Target, a bacterial BrnT family toxin: MSAFEYDEAKSQANLEKHGISFSDAQAIWADPDALEVQARSEDEPRFLVIGMIGQKHWSAVVTYRGTITRLISVRRSRKSEVYLYES

Starting nanobody (VHH): QVQLVESGGGLVQPGGSLRLSCAASRSSISRYIIGWYRQAPGKERESVASHFRRGRTNYADSVKGRFTISRDNAKNTVYLQMNSLKPEDTAVYYCTTLLLDYGPGSWGQGTQVTVSS

Modelled complex:
Amino acid sequence: MSAFEYDEAKSQANLEKHGISFSDAQAIWADPDALEVQARSEDEPRFLVIGMIGQKHWSAVVTYRGTITRLISVRRSRKSEVYLYES
Amino acid sequence: QVQLVESGGGLVQPGGSLRLSCAASRSSISRYIIGWYRQAPGKERESVASHFRRGRTNYADSVKGRFTISRDNAKNTVYLQMNSLKPEDTAVYYCTTLLLDYGPGSWGQGTQVTVSS
């Protein structure tokens, strides 16, 4: 079972901007078909996790700190990301 | 967070064959698009082959017809079968998940393939 961490103020801002809190976004990891790809980063490595909650595809930017997954941002998946998820 | 470890490299003569393995732990390869990349001394890292989760594959033109990427989910392993090897294939070979952007990724140690007489 993975543990998550995140900045609560950023989670609230994400809810206001993108319609999902980081708490609710953790449901992406319940998708057995979730896809993880490495994303561009200048400092620590970042990853894009693409998964479905209900009928919607969501993309979460995360970084890893040991066994803990840190949520950075979450938004609806772009068409190109849905394509990768379905490939 | 997945860990990938490459193995199977070595010294072979031109025309020879090698099979590289990319063994995964801590997660299932079924969650990832897996690619093989290579870097020769003094050259930029280049994509060699990719295997998508539903079976689609891509190959660099320089290896097409000679290399075959395959996936065995039960063994949590991706393979690169390299046939008809040429000196130009000499490089360190890395397996990793798909890089979404062109920025630098975090790579393992790789496995050295040397093709020489």

The site combines the toxin's strand around L35–Q38, the preceding loop and its C-terminal end. The nanobody's CDR1 and CDR3 hydrogen-bond along the strand, while CDR2 reaches the loop and terminus. Numbering is sequential along each chain, and residues are the nanobody's unless labelled as the target's. All structures and binding outcomes here come from computation rather than measurement.

## Variant 1: CDR1 and CDR3

I33→V and L100→Y alter residues lying against target L35 and target V37/L48, respectively; P104→I changes one without steady contact. The combination is predicted to be neutral, so the parent sequence stays. Y100 adds hydrogen bonds to target S80 and E81, but V33 only grazes target L35, so gains and losses may cancel.

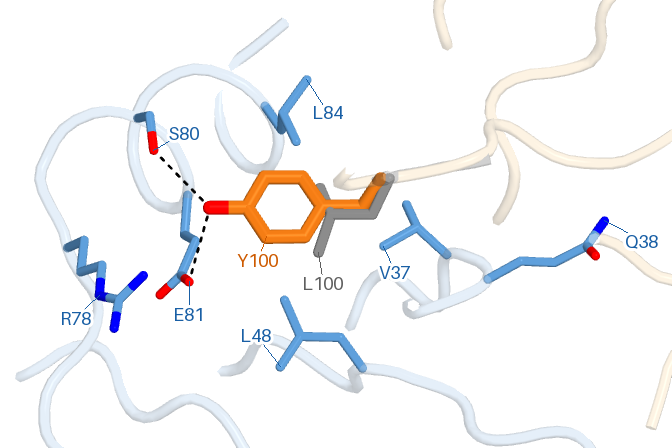
L100→Y near target V37, S80 and E81, with the old side chain gray, the new one orange and the target blue. Only one of the repeated predictions is pictured each time, with dashes for its possible hydrogen bonds; some don't hold up in repeat predictions, and the text doesn't count them.

## Variant 2: Positions 52 and 99

F52→L and L99→G shrink side chains resting on target S87 and Q38, respectively. This ranks far better and becomes the parent sequence. L52 keeps its contact, G99 brushes the strand, and R53 gains a hydrogen bond to target A34, although L100 loses its backbone bond to target Q38. Less bulk may let the loops settle, but either mutation could be responsible.

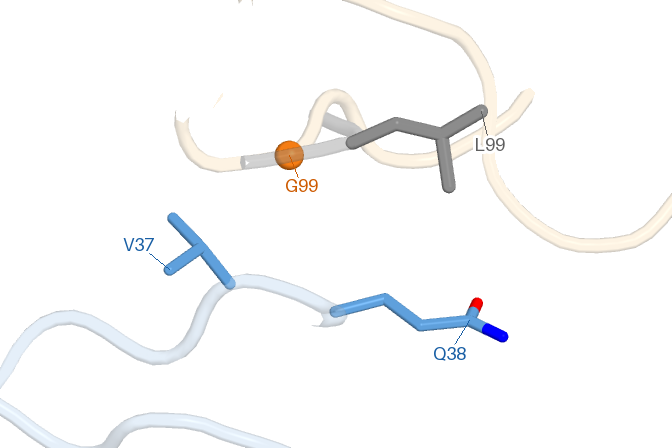
L99→G beside target V37 and Q38.

## Variant 3: Positions 54 and 105

R54→M replaces an arginine hydrogen-bonded to the backbone of target E86 and S87; G105→N adds a side chain near target Q38. The pair ranks far worse. N105 meets target Q38 and M54 preserves the packing, but methionine cannot make the side-chain bond to target E86, a plausible cost.

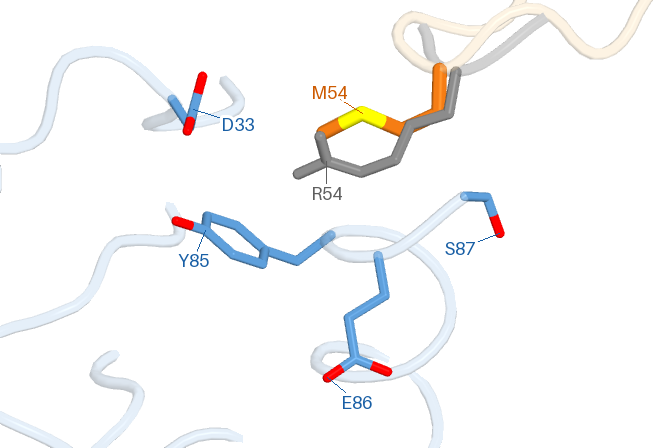
R54→M with target D33 and Y85–S87.

## Variant 4: Two aromatic rings

R56→Y changes a hydrogen-bond partner of target Y83, and L100→H changes the leucine against target V37 and L48. Together they are predicted to be deleterious. The contacts with target Y83 and L48 both disappear, and either loss could matter.

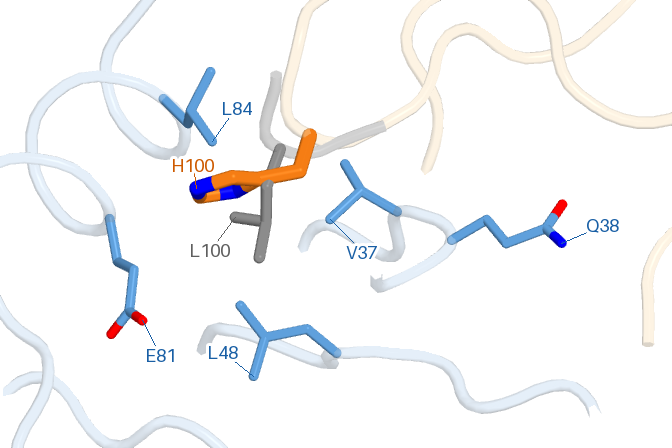
L100→H near target V37, Q38 and L48.

## Variant 5: Three smaller residues

R53→S removes an arginine that lies on target L35 and bonds to the backbone of target D33, A34 and Y85. Y102→I and S106→G alter residues touching target L84 and, faintly, Q38. The variant ranks far worse. Positions 102 and 106 disengage, and serine appears too short to sustain the arginine's hydrogen bonds.

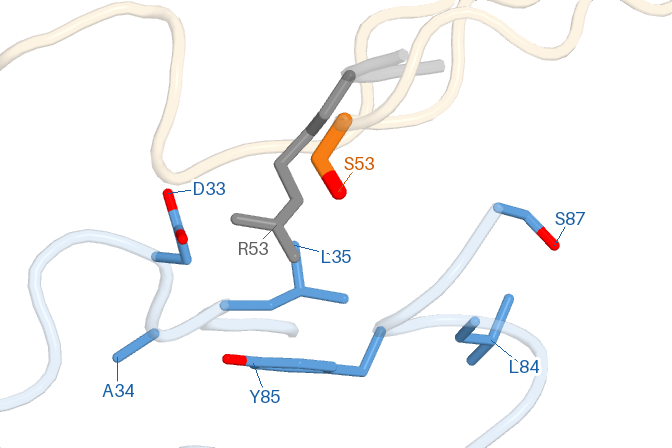
R53→S with target D33–L35 and Y85.

## Variant 6: Moving glycines

G55→D changes a residue without steady contact, G99→L restores leucine near target Q38, and L100→G removes the side chain against target V37 and L48. This ranks far worse, and no reliable binding arrangement emerges. Lost hydrophobic packing or altered loop shape might contribute.

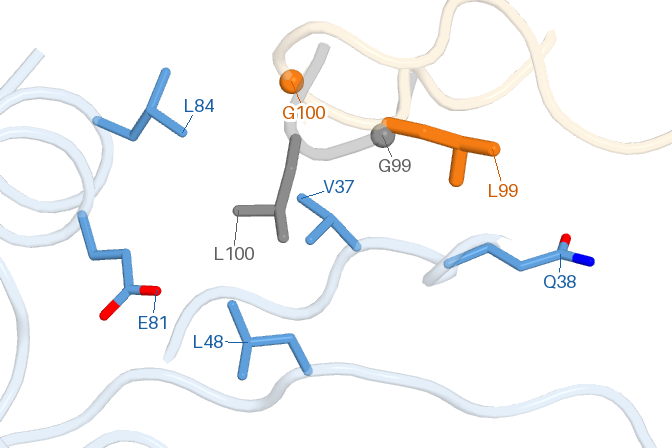
G99→L and L100→G near target V37, Q38 and L48.

## Variant 7: Changing charges

R54→E reverses the charge beside target E86, and L98→K changes a residue grazing target V37. The prediction is strongly deleterious. K98 stays peripheral, while E54 keeps its backbone bond to target S87 but loses target E86, possibly through repulsion between the acids.

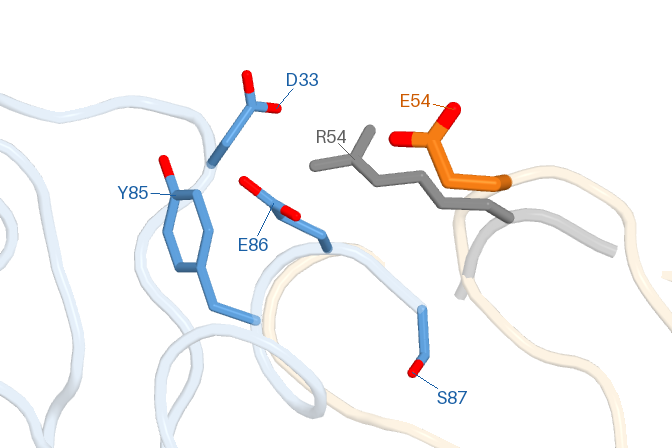
R54→E with target D33, E86 and S87.

## Variant 8: Positions 53 and 100

R53→F replaces the arginine bridging the target's loop and C-terminal helix, while L100→A trims the contact with target V37 and L48. These rank far worse. F53 rests against target D33, L35 and Y85 without hydrogen bonds, and A100 hardly reaches the surface. Packing alone may be insufficient at 53, though the alanine could share the blame.

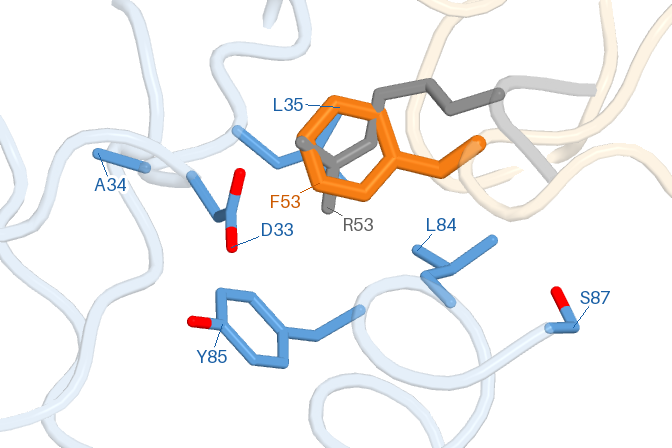
R53→F among target D33, L35 and Y85.

## Variant 9: Aliphatic swaps

I33→V shortens a side chain on target L35 and L84; L52→I reshapes one on target S87. The result ranks worse. V33 makes little contact, and although I52 holds its place, R54 loses its backbone bond to target S87. The fit seems sensitive to small shape changes.

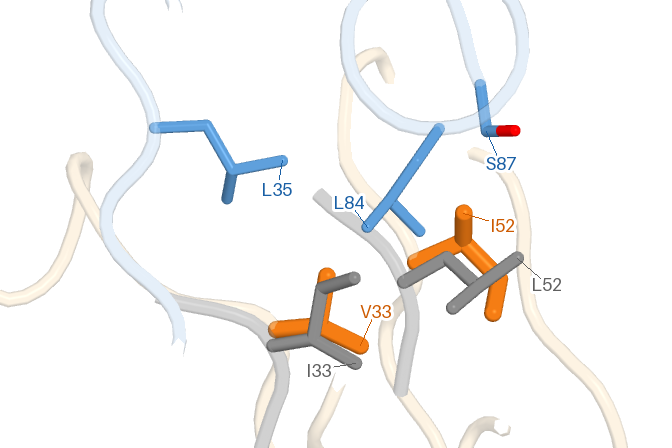
I33→V and L52→I with target L35, L84 and S87.

## Variant 10: Positions 53, 99 and 105

R53→M replaces the bridging arginine, while G99→Q and G105→T enlarge glycines skimming target Q38. The set is predicted to be strongly deleterious. The complex cannot be modelled confidently, so blaming the arginine's missing hydrogen bonds is only an inference.

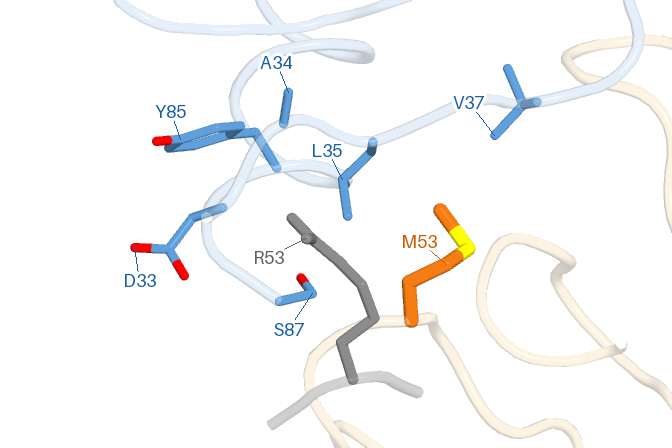
R53→M near target D33–L35 and Y85.

## Variant 11: CDR1 and CDR2

R31→L and Y32→S alter residues meeting target E36 through backbone bonding and packing, respectively; R53→G removes the bridging side chain. This ranks far worse. Without a dependable placement of the nanobody, contacts cannot tell us why.

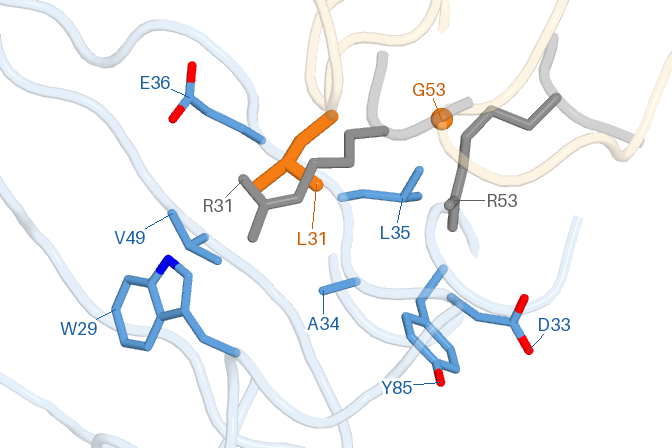
R31→L and R53→G with target D33, E36 and Y85.

## Variant 12: Two leucines

I33→L changes the residue on target L35 and L84, and R54→L the one on target E86 and S87. The pair ranks worse. Packing survives at both positions, but hydrogen bonds to target E86 and, from R53, to target A34 vanish, suggesting a mainly polar cost.

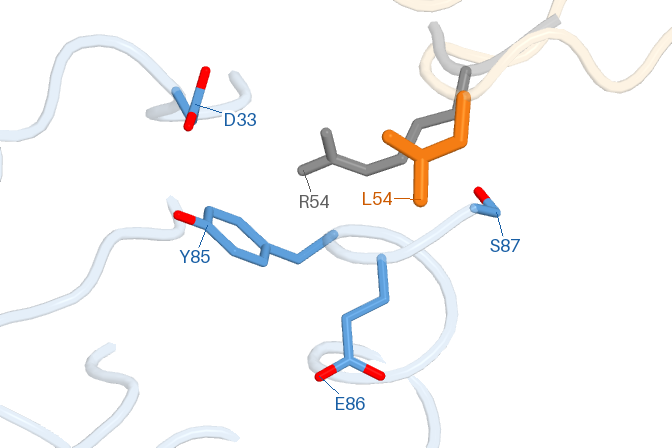
R54→L beside target E86 and S87.

## Variant 13: Along the strand

Y32→F, L100→V and G105→E alter residues touching target E36, target V37/L48 and, lightly, target Q38. The trio is predicted to be beneficial and becomes the parent sequence. E105 lies against target V37 and Q38, hydrogen-bonding to the latter. F32 keeps its contact and V100 shifts to target L84. R31 gains a salt bridge to target E36, and Y102 a hydrogen bond to target S87. Fuller engagement of the strand may explain the gain, though no mutation is isolated.

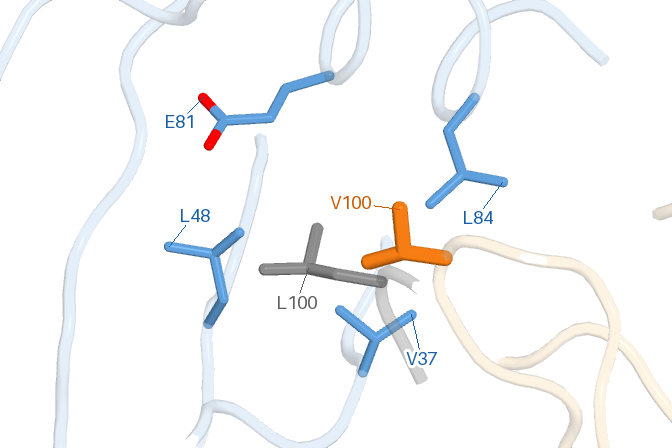
L100→V among target V37, L48 and L84.

## Variant 14: Positions 100 and 102

V100→L and Y102→K change two residues on target L84, the tyrosine also bonding to target S87. This ranks better and is carried forward as the parent sequence. L100 returns to target V37, while K102 stays on target L84 without the hydrogen bond. Leucine's reach, or lysine's charge near an acidic surface, may help.

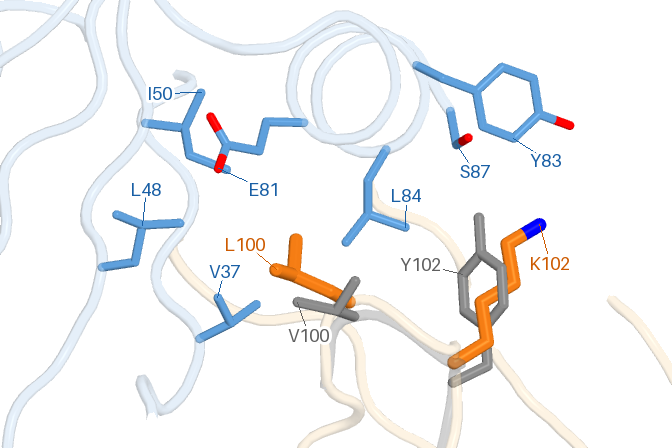
V100→L and Y102→K with target V37, E81, L84 and S87.

## Variant 15: Positions 53, 54 and 106

R53→Y and R54→K replace arginines that now both engage target D33 and Y85; S106→P changes a residue grazing target Q38. The variant ranks far worse, with no trustworthy model of the complex. Lost hydrogen-bond donors or proline's rigidity could be responsible.

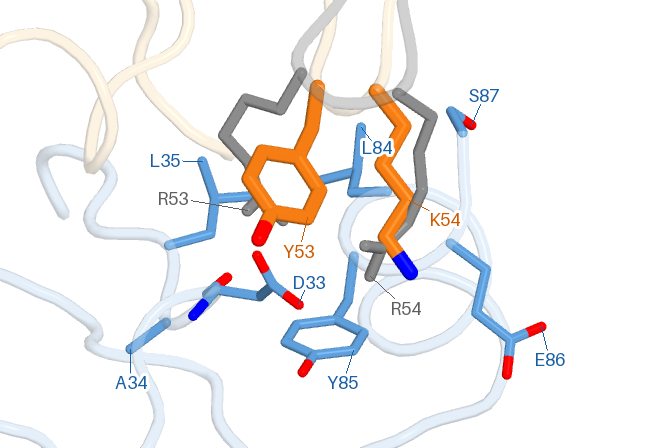
R53→Y and R54→K near target D33 and Y85–S87.

## Variant 16: Positions 52 and 106

L52→Q makes the contact with target S87 polar, and S106→E adds charge near target Q38. The predicted effect is strongly deleterious. Both keep their contacts, but R54 loses its backbone bond to target S87 and K102 leaves target L84, suggesting an indirect disturbance.

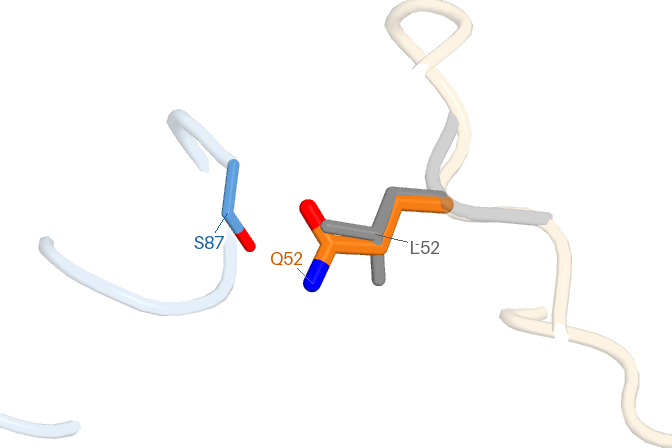
L52→Q beside target S87.

## Variant 17: Neighbours in CDR2

L52→F restores the ring against target S87, and R53→K replaces the arginine bonded to target D33 and Y85. This ranks far worse. K53 bonds only to target D33, and R54 loses its hydrogen bond to target E86. Lysine probably cannot bridge as arginine's forked tip does, though phenylalanine's bulk may also contribute.

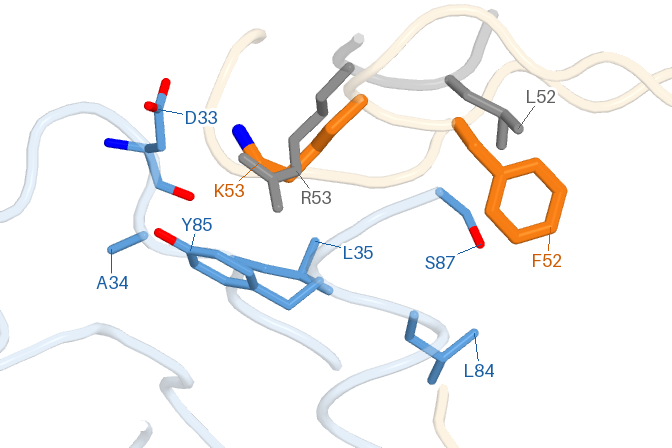
R53→K and L52→F with target D33, Y85 and S87.

## What the predictions favor

Variant 14 is the best overall and ranks far better than the start, carrying Y32→F, F52→L, L99→G, Y102→K and G105→E.

Final sequence: QVQLVESGGGLVQPGGSLRLSCAASRSSISRFIIGWYRQAPGKERESVASHLRRGRTNYADSVKGRFTISRDNAKNTVYLQMNSLKPEDTAVYYCTTLGLDKGPESWGQGTQVTVSS

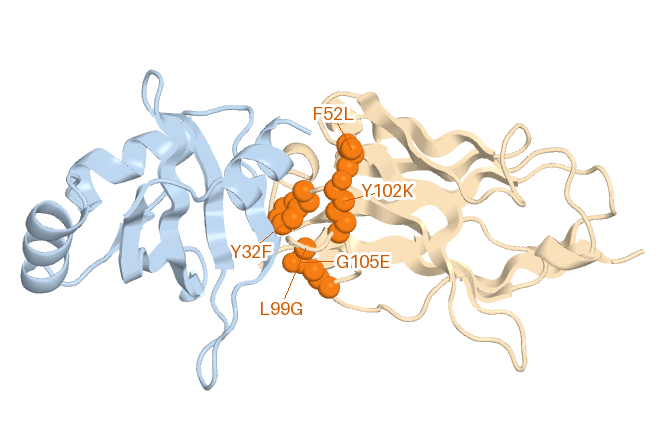
The final complex, with the target pale blue, the nanobody pale orange and side chains differing from the start as orange spheres.

Because mutations always come in groups, individual preferences are inferences. The clearest is for arginines at 53 and 54, donating hydrogen bonds to the target's backbone around D33, Y85 and E86. Beside them, the predictions favor medium-sized aliphatic residues: I33 on target L35 and L84, L52 on target S87, and L100 on target V37.

Along the strand, the favored design places R31 and an aromatic residue at 32 against target E36, with glycine at 99 and E105 against target Q38. K102 covers target L84.

Avoid replacing either CDR2 arginine, even with lysine, and be wary of shortening I33, reshaping L52 or cutting position 100 down to alanine or glycine.